Q: A phenylalanine in a loop, close to a helix and a strand, marks this site on a TonB C-terminal domain-containing protein from Weeksellaceae.

The target sequence is: MKKIYPLLFVFLGLFVSAQETPVKTDSIYTMVEENAEFPGGIIEFRKAITNGFDASKIRGSGSLSCEATFVIDREGKISDIQYTGNASLGKEIVRTLSTIKTRWRPAKINGEPVKFMFRFPITMNFQ

The starting nanobody is: EVQLLESGGGLVQPGGSLRLSCAASGRDLSDSPMAWFRQAPGKERELVSEIGFDHSTKYADSVKGRFTISRDNSKNTLYLQMNSLKPEDTAVYYCNAFDPRLPDFHIYWGQGTLVTVSS

A model of the two together, with the target as the first chain:
């Protein structure tokens, strides 16, 4: 019994030390402990998009889709806005996102603000 | 899935009136932004009127005072009352809606209804 206790403490100590990684301020995270949040939440962010989005710029038929990605930095500012998918839809969402100056609450790991990559899928349906 | 069906278009003389309807199905859009757009032959699609999240209304300068947008939430239907119609109002009129409540950001267009204003 006594010899097992010292071995358990050594393994627990090593396990804890091996799992503790310092937050890297230059890294862009996709998994965090506290999510980035737009003031008022995701619905308010979508309303801001709706107010700036010019649907008349988009040409197509059927169903168009794209996914915008952007970085929310440690100060809550949007940067590095990119898209994949439909180009008309993607160019307009990029323009719209770049006009939104509202600061997000940054994502956090261990209470530290971190850069976070946000994904924002968009679908437009034509009848 | 959401579908938008416009109706009420037709041929009318200058100075006449028409009422367009956009019946929505698939989801209740009563709190969603909705709008009327139009596209004349050879021209870009342009905003005519919209109802926003706060139920406020906006109008293009060219239709102000002549057109009235309204909504009947019990019928899930958007309306456009068009008075004092002019030949330049000739276009296909499209219903547009945003549904911000879906996990994906969704934007819908109807098929359009033709309005022809001619003598």
């Amino acid at each position: 019994m006594k010899k097992i206790y010292p071995l358990l403490f050594v393994f627990l100590g090593l396990f804890v030390s091996a799992q503790e990684t310092p937050v890297k301020t230059d890294s862009i995270y996709t998994m965090v402990e506290e999510n980035a949040e737009f003031p008022g939440g995701i619905i308010e962010f979508r309303k801001a998009i709706t107010n700036g989005f010019d649907a008349s710029k988009i040409r197509g038929s059927g169903s168009l889709s794209c996914e915008a990605t952007f970085v929310i930095d440690r100060e809550g500012k949007i940067s590095d806005i990119q898209y994949t998918g439909n180009a008309s839809l993607g160019k307009e969402i990029v323009r719209t996102l770049s006009t939104i100056k509202t600061r997000w609450r940054p994502a956090k790991i261990n209470g530290e603000p971190v850069k976070f990559m946000f994904r924002f899928p968009i679908t437009m349906n034509f009848q | 899935e959401v579908q938008l069906l416009e109706s009420g278009g037709g041929l009318v003389q200058p100075g006449g009136s028409l009422r367009l309807s956009c019946a929505a199905s698939g989801r209740d859009l009563s709190d969603s932004p909705m709008a009327w757009f139009r596209q004349a032959p050879g021209k870009e699609r342009e905003l005519v009127s919209e109802i926003g999240f706060d139920h406020s209304t906006k109008y293009a300068d060219s239709v102000k005072g002549r057109f009235t947008i309204s909504r009947d939430n019990s019928k899930n239907t958007l309306y456009l009352q068009m008075n004092s119609l002019k030949p330049e109002d000739t276009a296909v009129y499209y219903c547009n809606a945003f549904d911000p409540r879906l996990p994906d950001f969704h934007i819908y267009w109807g098929q359009g209804t033709l309005v022809t204003v001619s003598s």

How do they meet?

A: Every structure and binding effect here is inferred by computation, not measured. That phenylalanine is target F53, and binder F98 and I107 rest against it. The binder's CDR3 loop pairs with the target strand through backbone hydrogen bonds from F105 and I107, continued by framework W109. The binder has its own F53, in CDR2, which lies on the target helix. This design is our first reference, the one a variant must beat.

Q: What does the binder swap P100->K do?

A: Predicted binding is far weaker. In CDR3, P100 leans on target R46 and hydrogen-bonds to it through the backbone. The variant has no reliable pose, but lysine's positive charge may be unwelcome near target R46 and K47.

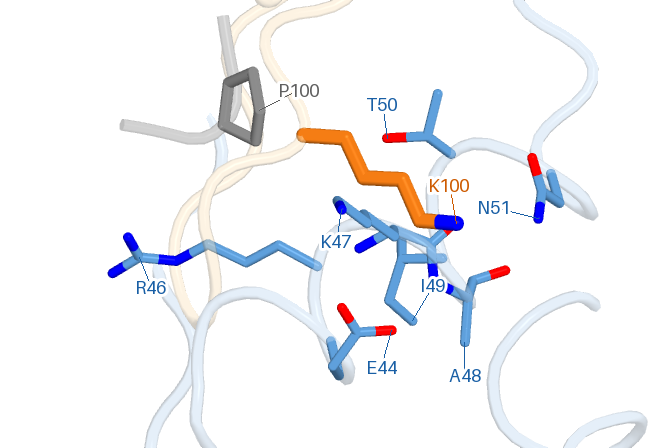
P100->K is overlaid on the reference pose, with the old side chain gray, the new one orange and target residues, including R46 and K47, blue. Here and below, any dashes link polar atoms that lie close in one sampled model; only those that persist from model to model count as bonds in the text.

Q: And F53->P in the binder?

A: Predicted affinity falls sharply. The phenylalanine covers target K47 and T50, while the proline variant cannot be placed with confidence. Proline may both remove that cover and distort CDR2.

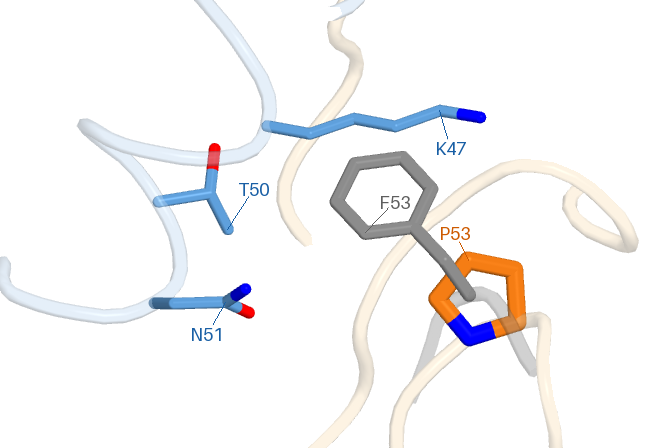
Binder F53->P is shown with target K47, T50 and N51.

Q: What about F53->T at the same position?

A: This variant is predicted to bind much more weakly. Its pose is uncertain, but threonine lacks proline's backbone restriction, which suggests that losing the ring against the helix is costly in itself.

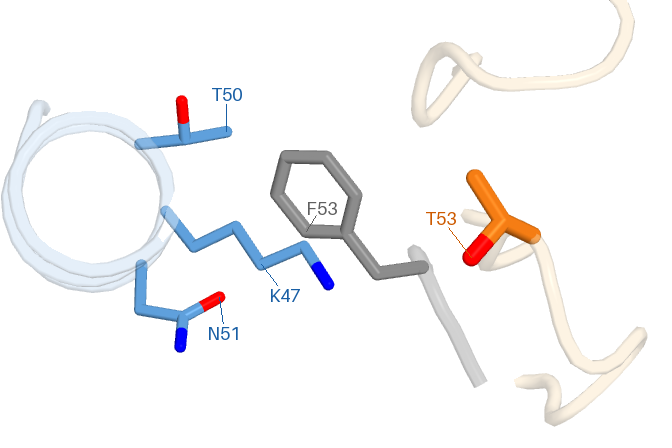
Binder F53->T is overlaid on the reference pose beside target K47, T50 and N51.

Q: How does I107->P fare in CDR3?

A: Predicted binding is far weaker. I107 touches target F53 and M124, and its backbone pairs with target T123 and N125. No dependable pose emerges for proline, which lacks the amide hydrogen and probably interrupts that pairing.

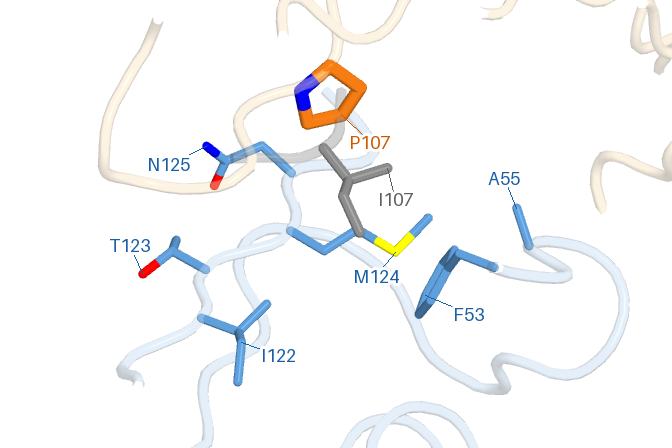
I107->P appears with target F53 and the strand from I122 to N125.

Q: Suppose L102->W and Y108->N come together in CDR3?

A: Predicted affinity drops steeply. Position 102 trades a backbone hydrogen bond to target R46 for packing against target I42 and F118. At 108, a hydrogen bond to target N125 replaces tyrosine's packing there. The new contacts apparently fail to compensate, though neither swap can be blamed alone.

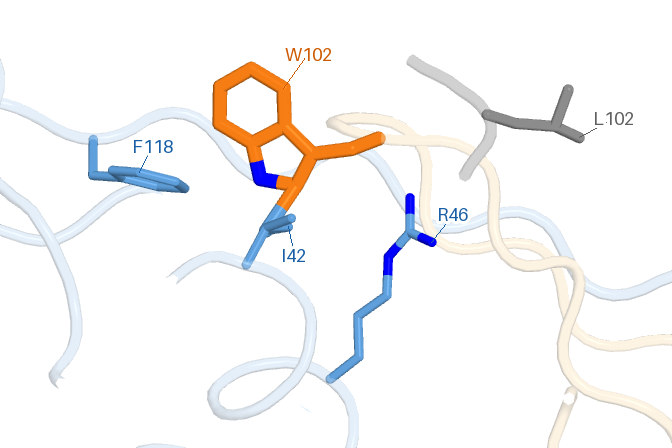
L102->W is shown near target I42, R46 and F118, with the old binder laid onto the new pose.

Q: What of binder F53->E with L102->E?

A: The pair is predicted to bind far more weakly. E53 still touches target K47 and forms a salt bridge with it, but leaves T50. E102 keeps the backbone bond to target R46, and framework F37 and R45 gain contact with target A55 and F126, respectively. A salt bridge may be a poor substitute for the ring, although the second swap clouds that reading.

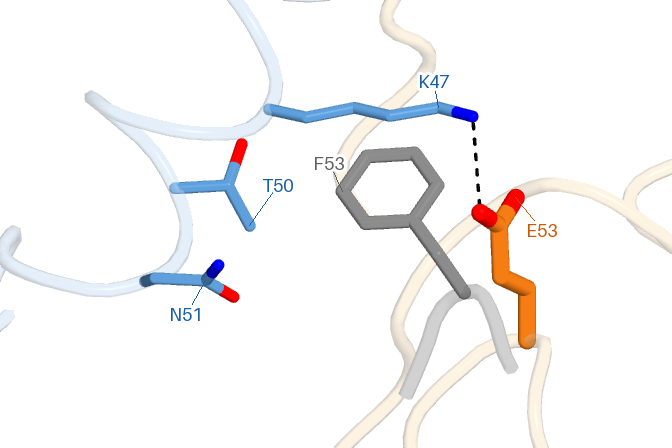
Binder F53->E is drawn beside target K47, T50 and N51.

Q: What happens with I107->F?

A: Predicted affinity falls a long way. With no trustworthy pose, the new contacts are unknown. A rigid aromatic ring may not fit the space isoleucine fills against target F53 and M124.

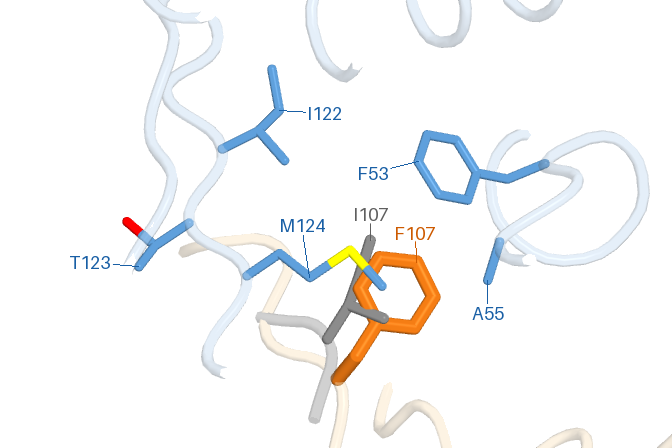
I107->F is shown with target F53, A55, I122 and M124.

Q: And binder F53->S?

A: Predicted binding is much weaker, and the pose is unresolved. Small, polar serine probably cannot replace the broad surface that phenylalanine lays over target K47 and T50, in line with the other swaps here.

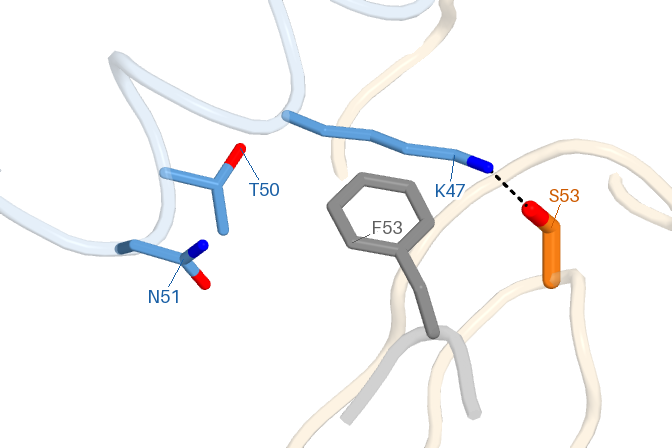
Binder F53->S appears alongside target K47, T50 and N51.

Q: What does Y108->K do by itself?

A: It is predicted to bind far more weakly. Tyrosine lies against target N125, whereas the lysine variant finds no convincing placement. The flat ring may be what matters, which would also fit the earlier variant containing asparagine here.

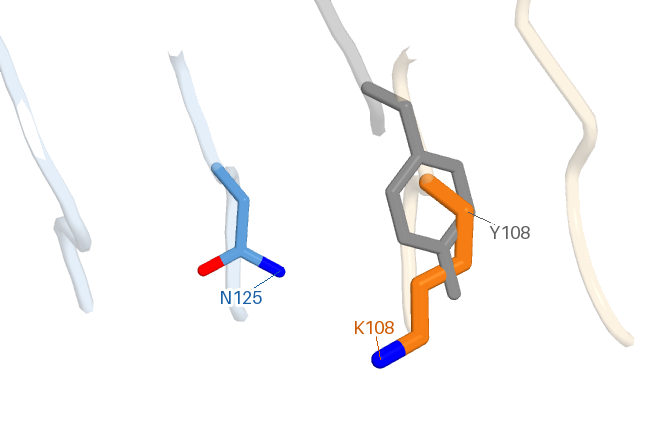
Y108->K is drawn with target N125.

Q: How about I107->L?

A: Predicted affinity falls sharply. The pose is too uncertain for contacts to explain why. Leucine matches isoleucine in size and greasiness but branches farther from the backbone, so the fit against target F53 and M124, or isoleucine's preference for strands, may be important.

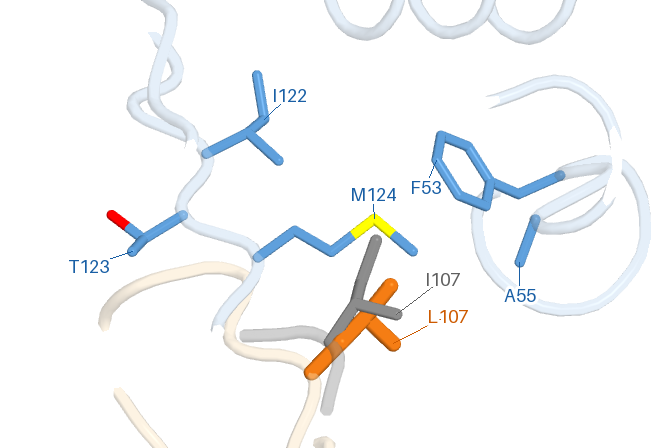
I107->L appears among target F53, I122 and M124.

Q: And I107->E?

A: Again predicted binding is far weaker, without a reliable pose. Glutamate would bring a charge to the nonpolar patch of target F53 and M124, where burying it is probably costly. The starting design is still the reference.

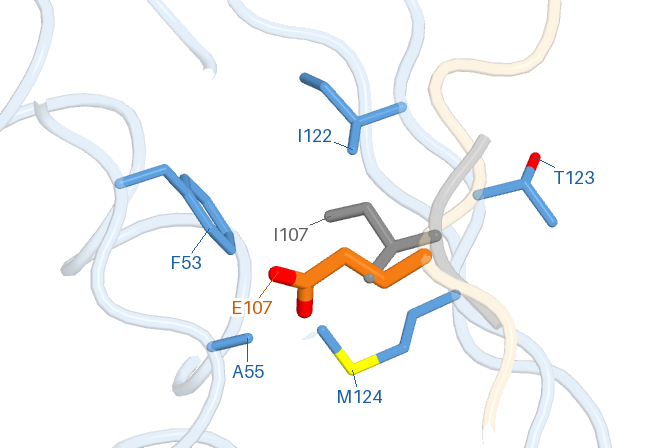
I107->E is overlaid on the reference pose near target F53, I122 and M124.

Q: What does L102->D do alone?

A: Predicted affinity rises, and this variant becomes the reference. Position 102 loses its backbone bond to target R46 and now only grazes it. Binder D104 stops packing against target P121, and binder F105 loses its backbone bond to that residue. These losses do not explain the gain, though a negative charge near the basic helix might help.

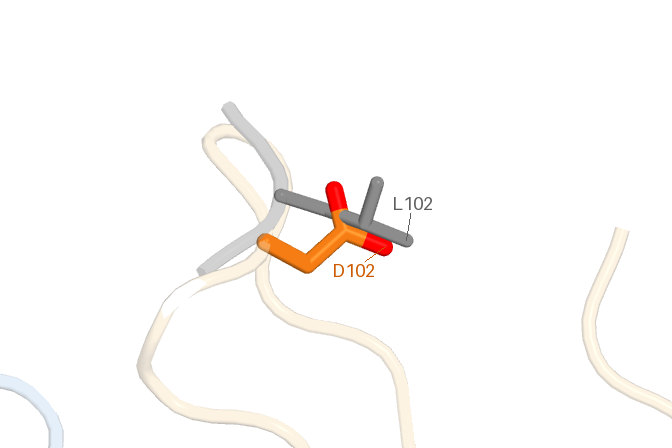
L102->D is shown with no target residue close enough to draw.

Q: With D102 in place, what about D104->T and H106->S in CDR3?

A: This variant is predicted to bind more tightly, so both swaps carry forward. D104 has no steady contact in the reference, whereas T104 pairs its backbone with target T123. H106 rests on T123, while the smaller S106 only brushes it and target N125. Binder F105 and W109 also regain their starting contacts with target T50 and S56, respectively. Threonine's liking for strands may improve the pairing, but the two swaps cannot be separated.

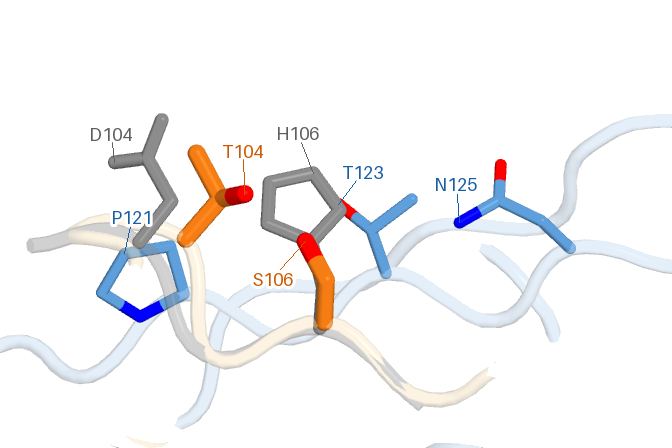
D104->T and H106->S are shown with target P121, T123 and N125.

Q: How does P100->F fare on that reference?

A: Predicted binding is stronger, making this the new reference. Proline's contacts with target R46 give way to phenylalanine packing against target I43 and K47. Binder F53 reaches target N51, S106 hydrogen-bonds to target T123, and I107 meets target I122, while binder Q3 leaves target Q127. An uncharged ring plausibly suits the helix's nonpolar surface, including the stem of K47, better than compact proline or charged lysine.

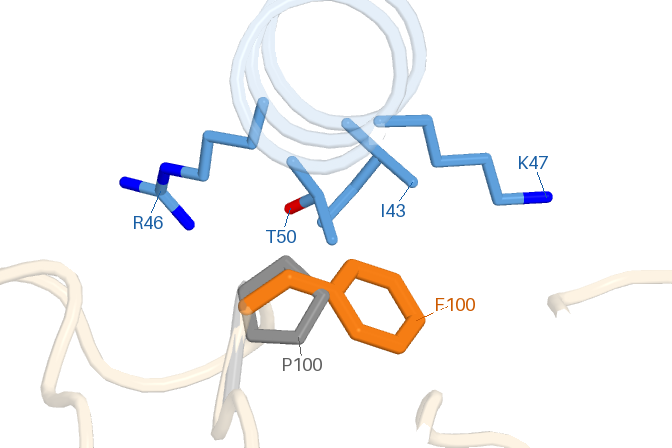
P100->F is drawn with target I43, R46, K47 and T50.

Q: What about T104->Y?

A: Predicted affinity is essentially unchanged, so the reference keeps threonine. Tyrosine retains the backbone bond with target T123 and adds contact with target P121. That suggests the backbone matters more here than extra side-chain surface.

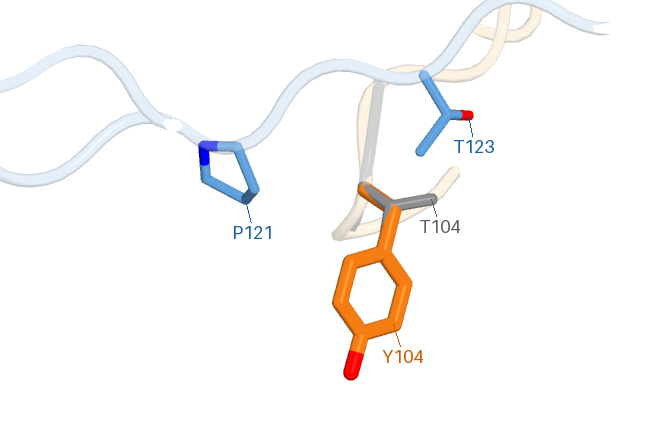
T104->Y appears beside target P121 and T123.

Q: And F98->W with R101->G, both in CDR3?

A: Predicted binding is weaker, and neither swap is kept. Like F98, W98 touches target T50 and F53, but it exchanges A55 for I49. R101 only skims target I43 and R46, and G101 skims just R46. Binder F100 shifts from target I43 onto R46 and T50, gaining a backbone bond to R46, while binder F53 loses target T50 and N51. The larger ring or the more flexible glycine could be rearranging the helix contacts.

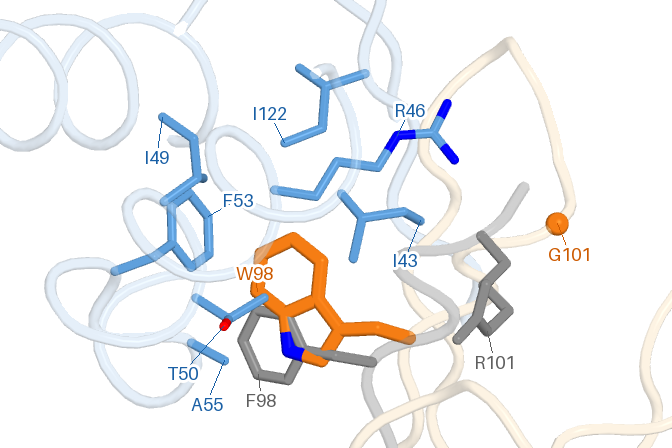
F98->W and R101->G are shown with target residues including R46, I49, T50 and F53.

Q: Which design comes out best overall?

A: The one carrying L102->D, D104->T, H106->S and P100->F, which is predicted to bind far more tightly than the start and has a confidently modelled interface.

Its sequence is: EVQLLESGGGLVQPGGSLRLSCAASGRDLSDSPMAWFRQAPGKERELVSEIGFDHSTKYADSVKGRFTISRDNSKNTLYLQMNSLKPEDTAVYYCNAFDFRDPTFSIYWGQGTLVTVSS

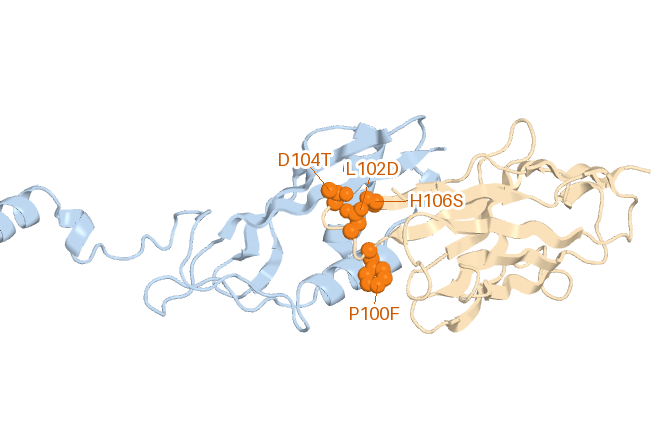
The whole final complex shows the target in pale blue, the binder in pale orange and the side chains changed from the start as orange spheres.

Q: So what does this target want from a binder?

A: The predictions favor backbone pairing with target T123, N125 and Q127, supplied by binder T104, F105, I107 and W109. Around it they favor nonpolar packing, with F105 between helix and strand, F98 and I107 on target F53, and W109 on target M124 and F126. Isoleucine is preferred at 107, even over leucine.

They also favor aromatic rings at binder 53 and 100 to cover the helix, and tyrosine at 108 against target N125. Aspartate suits 102 despite little direct contact, and 104 accepts threonine or tyrosine alongside serine at 106. They argue against lysine at 100 or 108, against giving up the ring at binder 53, and against proline, charge or extra bulk at 107.